# Mutating a nanobody against a bacterial RelE/StbE toxin

The nanobody covers a patch of this RelE/StbE family addiction module toxin where helices meet a strand. Its CDR2 rests on the helices, while CDR3 runs along the strand. Every structure and binding effect here comes from computation, not measurement.

Target: MDKVTKALKALNEYERKVAKLILEKIIRKDFSNLDIKKLKSREDIFRIRKGKIRIIYRIDKKGEVFILTIERRSDKTYKGL

Starting binder: QVQLQESGGGLVQAGGSLRVSCAASGRTSDLSGMAWFRQAPGKEREFLAAMFFEGLTNYGDSVRGRFTISRDYAKNSVDLQLDGLRPEDTAVYYCAATPRGRYGTRVSSYDYWGQGTQVTVSS

Predicted complex (target, then binder):
């Protein structure tokens, strides 16, 4: 099972549905109504936040999308935040 | 190595339906998704639909609402249901697969390709 699939299964049903919708939008390059920030150290890496869900993705120069992480913020709230 | 084999193409009347199937074999655990493209004579390959995970799909604008991608776990295949077919849908339909971690709707996103199956829609 790949890392993205495992991360999706760790979410509850509502969160998983939301994450999938966001991923569909990213893959088709529809960035409307998304809370997107570029990560400070990389020009090609972006973070989307929705509720407790955080998605990190990369878009290369050709426009290809790579999903780097999907995580639930509460799982990381107490790790040096 | 991954091998892809399409089936289900053929001749159909305008307004009709077909179902094309793509079976994957080999090291399929190395894939993050499978997609369907088509190529009409003299045109570039066009993205139709992709399935990356259960329930994570994308469709090309020209076929949204008419074509449906699905996974058949018993056959370990990814199928494309073609409804409301028109003569302009006549093309060779290709199955493609992408390596783990890559998600996209462009030809360049896909490293593995089948030989294609002909779909011909008569008026």
């Amino acid at each position: 099972m790949d890392k993205v699939t495992k991360a999706l299964k760790a979410l509850n049903e509502y969160e998983r549905k939301v994450a999938k919708l966001i991923l569909e939008k990213i893959i088709r390059k529809d960035f409307s109504n998304l809370d997107i920030k570029k990560l400070k150290s990389r020009e090609d890496i972006f973070r989307i936040r929705k509720g407790k869900i955080r998605i990190i993705y990369r878009i290369d120069k050709k426009g290809e999308v790579f999903i780097l992480t999907i995580e639930r913020r509460s799982d990381k709230t107490y790790k040096g935040l | 190595q991954v091998q892809l084999q399409e089936s289900g193409g053929g001749l159909v009347q305008a307004g009709g339906s077909l179902r094309v199937s793509c079976a994957a074999s080999g090291r399929t655990s190395d894939l993050s998704g499978m997609a369907w493209f088509r190529q009409a004579p003299g045109k570039e390959r066009e993205f139709l639909a992709a399935m990356f995970f259960e329930g994570l799909t994308n469709y090309g604008d020209s076929v949204r609402g008419r074509f449906t991608i699905s996974r058949d776990y018993a056959k370990n295949s990814v199928d494309l249901q073609l409804d409301g077919l028109r003569p302009e849908d006549t093309a060779v339909y290709y199955c493609a697969a992408t390596p783990r971690g890559r998600y996209g709707t462009r030809v360049s996103s896909y490293d593995y390709w089948g030989q294609g199956t002909q779909v011909t829609v008569s008026s």

Numbering is sequential along each chain rather than by an antibody scheme, and residues are the binder's unless marked as the target's. Each trial mutates the incumbent, the best design so far, and is compared with it.

## Trial 1: Gly55 to Ser

Gly55, in CDR2, only grazes target Lys20. With Ser, the predicted hold is neither tighter nor looser. Ser55 hydrogen bonds to that lysine, but Glu54 loses its backbone hydrogen bond to it, so the two probably cancel. The starting design stays.

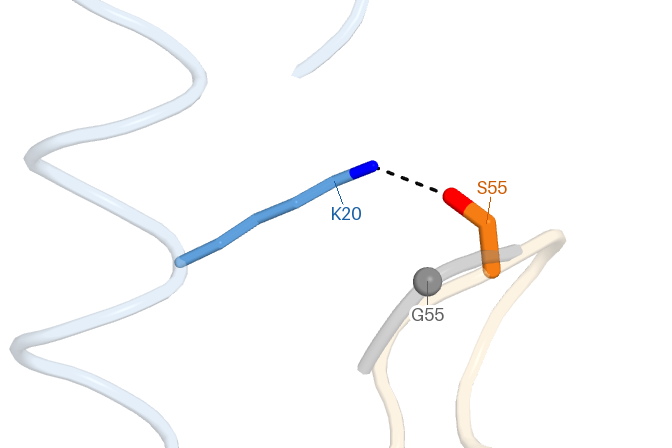
Gly55 to Ser beside target Lys20, with the old side chain gray, the new one orange and target residues blue. Only one of the repeated predictions is pictured each time, with dashes for its possible hydrogen bonds; some don't hold up in repeat predictions, and the text doesn't count them.

## Trial 2: Phe53 to Trp, Gly55 to Leu

In CDR2, Phe53 lies against target Val4, Thr5 and Leu8, and Gly55 brushes target Lys20. After these mutations, predicted affinity is much higher, and the pair is carried forward.

Trp53 keeps the old contacts and extends to target Leu23 and Ile67, while Leu55 meets target Leu8. Burying more nonpolar surface plausibly outweighs Phe52 leaving target Ile27 and Glu54 losing its bond to target Lys20. Neither mutation can take the credit alone.

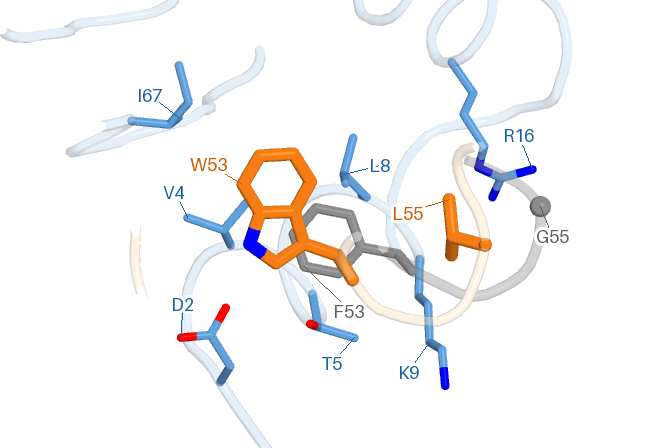
Phe53 to Trp and Gly55 to Leu near target Val4, Thr5, Leu8 and Ile67, with the old binder overlaid on the new pose.

## Trial 3: Asn58 to Leu

Asn58, in CDR2, has only slight contact with target Ile27. The Leu variant is expected to bind on par with the incumbent, which stays. Leu58 nestles against target Glu24 and Ile27, but Trp53 slips off target Val4, Leu8 and Ile67, perhaps offsetting the gain.

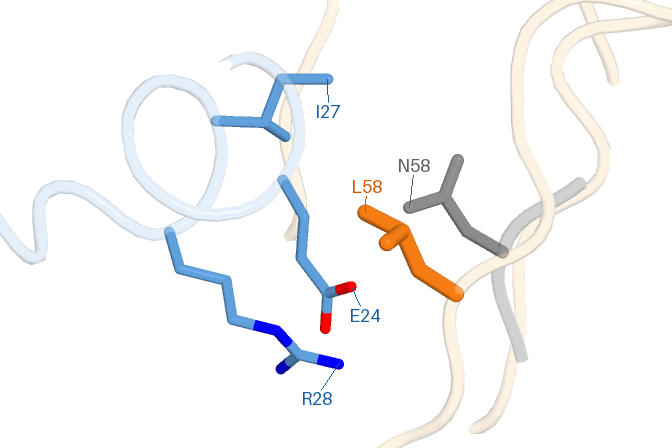
Asn58 to Leu near target Glu24, Ile27 and Arg28.

## Trial 4: Ser108 to Arg

Ser108, in CDR3, hydrogen bonds to target Glu64. Changing it to Arg tightens the predicted hold, and Arg108 is kept. It lies against the glutamate without a modelled salt bridge, so the benefit may come from a longer side chain and positive charge near an acid.

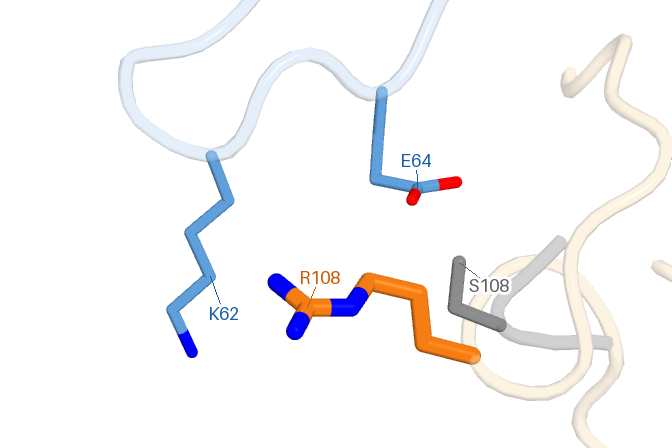
Ser108 to Arg near target Lys62 and Glu64.

## Trial 5: Tyr103 to Leu, Arg108 to Gln

Tyr103, in CDR3, contacts target Leu23, Ile27, Val65 and Ile67. It also hydrogen bonds to target Leu23's backbone and pairs backbone to backbone with target Val65. Arg108 rests on target Glu64.

After both mutations, computed affinity is about the same, so the incumbent stands. Leu103 touches target Ile26, Ile27 and Ile67 and keeps the backbone pairing, while Gln108 still covers target Glu64. The aromatic ring seems dispensable, at least in this combination.

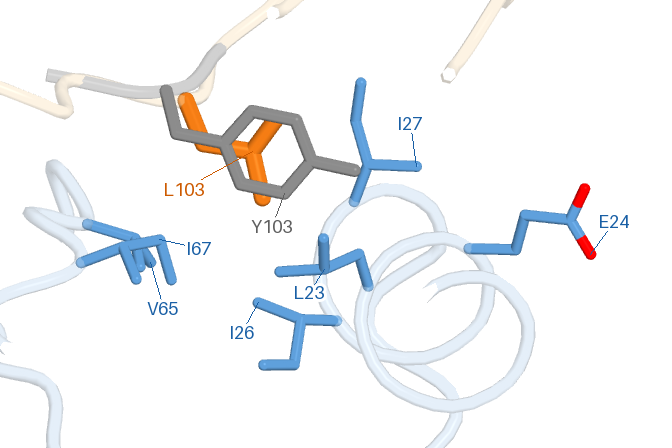
Tyr103 to Leu near target Leu23, Ile26, Ile27, Val65 and Ile67.

## Trial 6: Trp53 to Asp, Leu55 to Ile

Trp53 spans target Val4, Thr5, Leu8, Leu23 and Ile67, and Leu55 touches target Leu8 and Lys20. This variant is predicted to bind more weakly than the incumbent and is dropped.

Asp53 retains only target Val4 and brings its negative charge near target Asp2, while Ile55 keeps target Leu8. Glu54 also loses a salt bridge with target Lys9. Lost burial and charge repulsion are likely contributors.

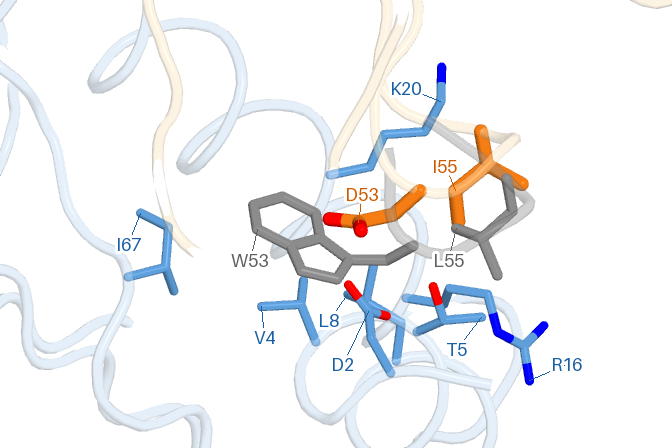
Trp53 to Asp and Leu55 to Ile near target Asp2, Val4, Leu8 and Lys20.

## Trial 7: Tyr103 to Ser, Arg108 to Ser

Tyr103 sits between the target's helix and strand, and Arg108 leans on target Glu64. With serine at both, the modelled hold is far looser, and the incumbent stays.

Ser103 still hydrogen bonds to target Val65's backbone but packs only against target Ile27, and Ser108 finds no stable partner. Either loss could be responsible.

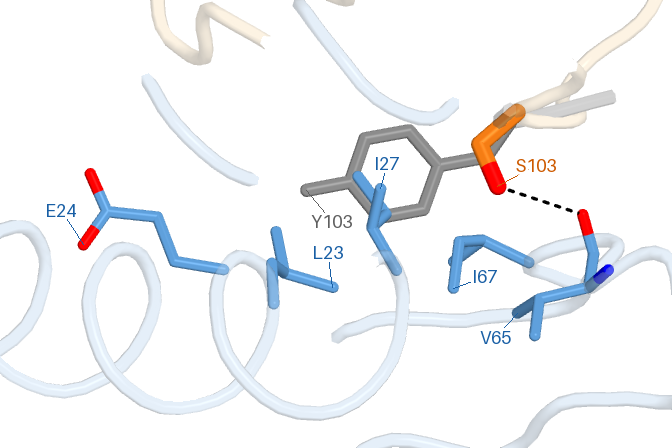
Tyr103 to Ser near target Leu23, Ile27, Val65 and Ile67.

## Trial 8: Trp53 to Gly, Ser109 to Arg

Trp53 covers the nonpolar patch around target Leu8, and Ser109, in CDR3, hydrogen bonds to target Glu64. After these mutations, predicted affinity is much lower, and both are discarded.

Arg109 makes a salt bridge with target Glu64, but Gly53 merely skims target Asp2 and Thr5, and Gly101 loses its backbone bond to target Ile67. The new ion pair probably cannot repay the missing ring.

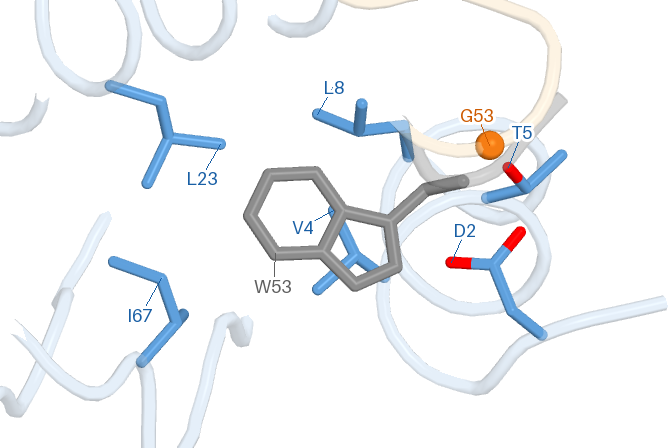
Trp53 to Gly near target Val4, Thr5, Leu8, Leu23 and Ile67.

## Trial 9: Asn58 to Leu

This repeats the trial 3 mutation with Arg108 now present, and Asn58 still just brushes target Ile27. Binding is expected to be weaker than the incumbent's, so Asn stays.

Leu58 again reaches target Glu24 and Ile27, while Trp53 loses target Val4, Thr5 and Leu8. The two ends of CDR2 may compete for a good fit, though the contacts don't explain the difference from trial 3.

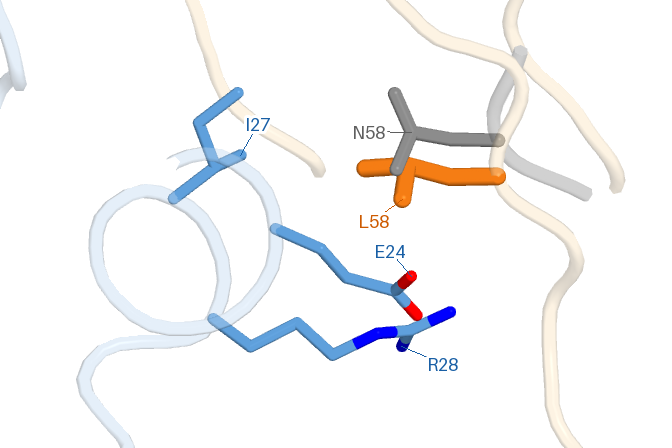
Asn58 to Leu beside target Glu24, Ile27 and Arg28.

## Trial 10: Gly101 to Asn, Ser109 to Asp

Gly101, in CDR3, pairs its backbone with that of target Ile67, and Ser109 hydrogen bonds to target Glu64. The changes loosen the predicted hold and are not kept.

Asn101 preserves the pairing, but Asp109 hardly meets target Glu64, and Arg106 and Arg108 lose their salt bridge and packing with it, respectively. Repulsion between the two acids is a reasonable suspect.

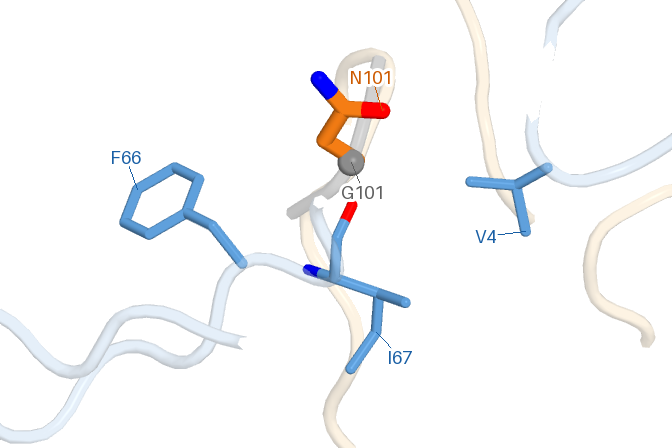
Gly101 to Asn near target Val4, Phe66 and Ile67.

## Trial 11: Leu31 to His, Gly101 to Ile, Arg106 to Gln

Leu31, in CDR1, grazes target Asp2, and Gly101 bonds to target Ile67's backbone. Arg106, in CDR3, hydrogen bonds to the backbone of target Lys62 and Gly63 and forms a salt bridge with target Glu64.

After all three mutations, computed affinity is much lower, and the incumbent remains. The complex cannot be placed reliably, so crowding at position 101 and the lost charge at 106 are only guesses at a cause.

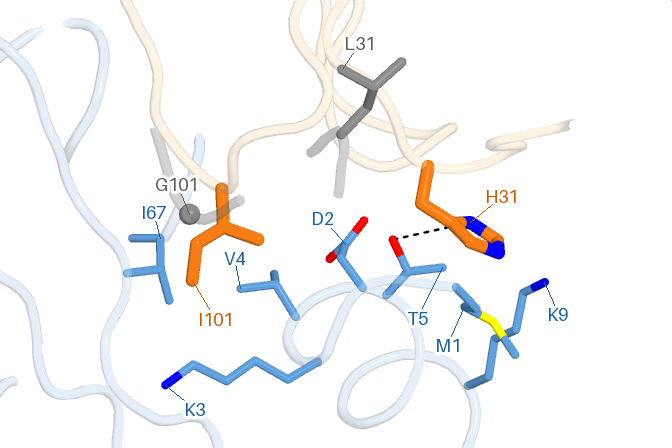
Gly101 to Ile and Leu31 to His near target Asp2, Val4 and Ile67.

## Trial 12: Asn58 to Ile

Asn58 sits at the fringe of target Ile27. The Ile variant is predicted to bind far more weakly than the incumbent and is set aside.

Like Leu, Ile58 contacts target Glu24 and Ile27 while Trp53 gives ground, here at target Leu23 and Ile67. Arg106 also ends up near the like charge of target Lys29. Isoleucine's branching close to the backbone may be harder to accommodate.

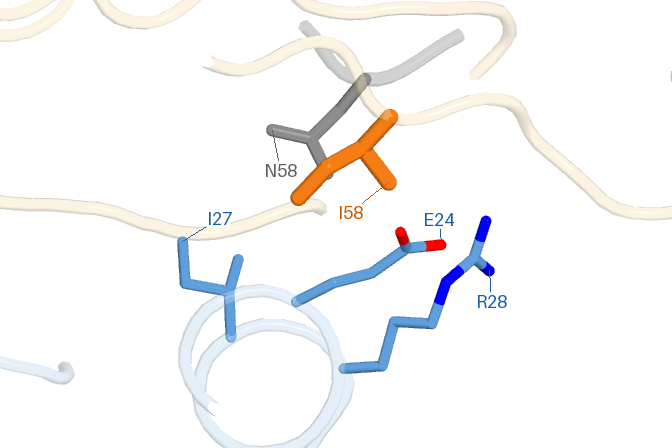
Asn58 to Ile near target Glu24, Ile27 and Arg28.

## Trial 13: Tyr103 to Ser

Tyr103, lying among target Leu23, Ile27, Val65 and Ile67, now changes by itself. The modelled hold is far looser, so Tyr stays.

Ser103 only skims target Ile27, Glu64 and Val65, and the backbone pairing is gone. This mutation could therefore account for trial 7 unaided. A small polar group seems poorly suited to these greasy surroundings.

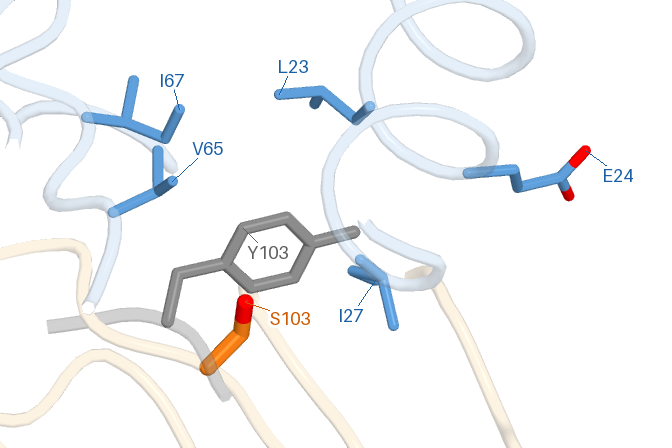
Tyr103 to Ser beside target Leu23, Ile27, Val65 and Ile67.

## Trial 14: Trp53 to Phe, Arg102 to Ile

Trp53 reaches from target Val4 across to target Leu23, and Arg102, in CDR3, lies on target Phe66. After this pair, predicted affinity is much lower, and neither is adopted.

Ile102 still touches target Phe66, but Phe53 misses target Leu8 and Leu23, and Tyr103 loses its hydrogen bond to the latter. The smaller ring may underfill the patch, though Ile102 could share the blame.

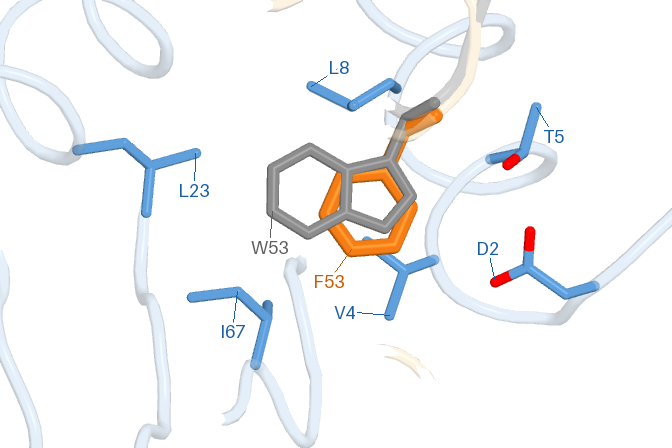
Trp53 to Phe near target Asp2, Val4, Leu8, Leu23 and Ile67.

## Trial 15: Glu54 to Asp, Arg100 to Leu, Arg108 to Tyr

Glu54, in CDR2, touches target Thr5 and forms a salt bridge with target Lys9. Arg100, in CDR3, has no steady partner, and Arg108 rests on target Glu64. The variant is expected to bind far more weakly than the incumbent, which stands.

Asp54 loses its contacts, perhaps being too short. Leu100 grazes target Asp2, and Tyr108 lies against target Lys62 and Glu64. Removing two positive charges near target acids may also hurt, but these effects cannot be separated.

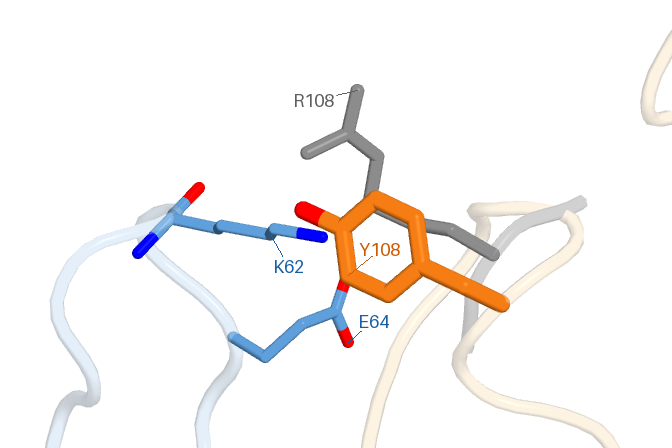
Arg108 to Tyr near target Lys62 and Glu64.

## Trial 16: Leu55 to His

Leu55 is tucked against target Leu8 and Lys20. With His, the predicted hold is far looser, and Leu stays. No trustworthy pose emerges, so the reason is uncertain. A rigid polar ring may fit badly where Gly, Ser and Leu were accommodated.

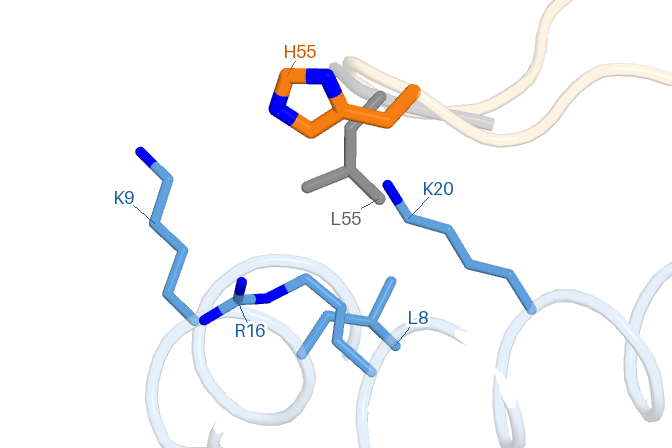
Leu55 to His near target Leu8, Lys9, Arg16 and Lys20.

## Trial 17: Asn58 to Leu, Arg100 to Gln, Tyr103 to Ala

Asn58 grazes target Ile27, Arg100 has no stable contact, and Tyr103 lies among target Leu23, Ile27, Val65 and Ile67. After these mutations, predicted affinity is higher, and all three are carried forward.

Leu58 contacts target Glu24 and Ile27, and Gln100 brushes target Phe66. Ala103 touches target Ile27 and keeps the backbone pairing with target Val65. Phe52 and Trp53 now reach target Ile27 too, and Trp53 keeps its earlier contacts.

Trimming position 103 while leaving it nonpolar may let CDR2 settle with both Trp53 and Leu58 engaged. That is an inference, since Leu58 never helped alone and the other mutations were not isolated.

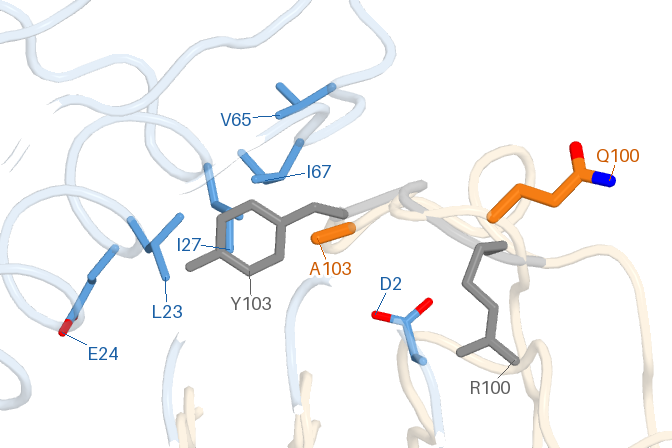
Tyr103 to Ala and Arg100 to Gln near target Asp2, Leu23, Ile27, Val65 and Ile67.

## What the target wants from a binder

The best design is the one from trial 17, carrying Trp53, Leu55, Leu58, Gln100, Ala103 and Arg108. It is predicted to bind far better than the start, with a confidently modelled interface.

Final binder: QVQLQESGGGLVQAGGSLRVSCAASGRTSDLSGMAWFRQAPGKEREFLAAMFWELLTLYGDSVRGRFTISRDYAKNSVDLQLDGLRPEDTAVYYCAATPQGRAGTRVRSYDYWGQGTQVTVSS

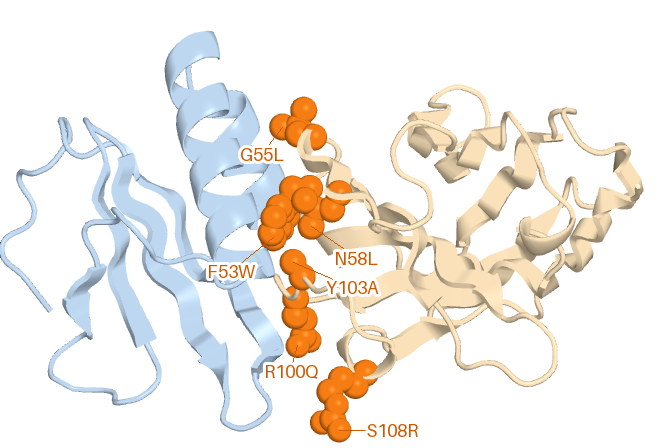
The final complex, with the target pale blue, the binder pale orange and side chains that differ from the start as orange spheres.

On the helices, the predictions favor broad nonpolar coverage: Trp53 over target Val4, Thr5, Leu8, Leu23, Ile27 and Ile67, with Leu55 beside it and Glu54 reaching target Lys9. Leu58 against target Glu24 and Ile27 is favored only alongside Gln100 and Ala103.

Along the strand, they favor backbone pairing from positions 101 and 103 to target Ile67 and Val65. Position 103 accepts Tyr, Leu or Ala in the right company, suggesting that nonpolar character matters more than size. Target Glu64 is well served by Arg106, Arg108 and the hydroxyl of Ser109.

The predictions argue against His55, Ile58 and Ser103, each unfavorable alone. From combined mutations, and so less certainly, they also discourage shrinking Trp53, shortening Glu54 or placing acids near target Asp2 and Glu64. Above all, they favor new contacts that leave Trp53 seated and the backbone pairing intact.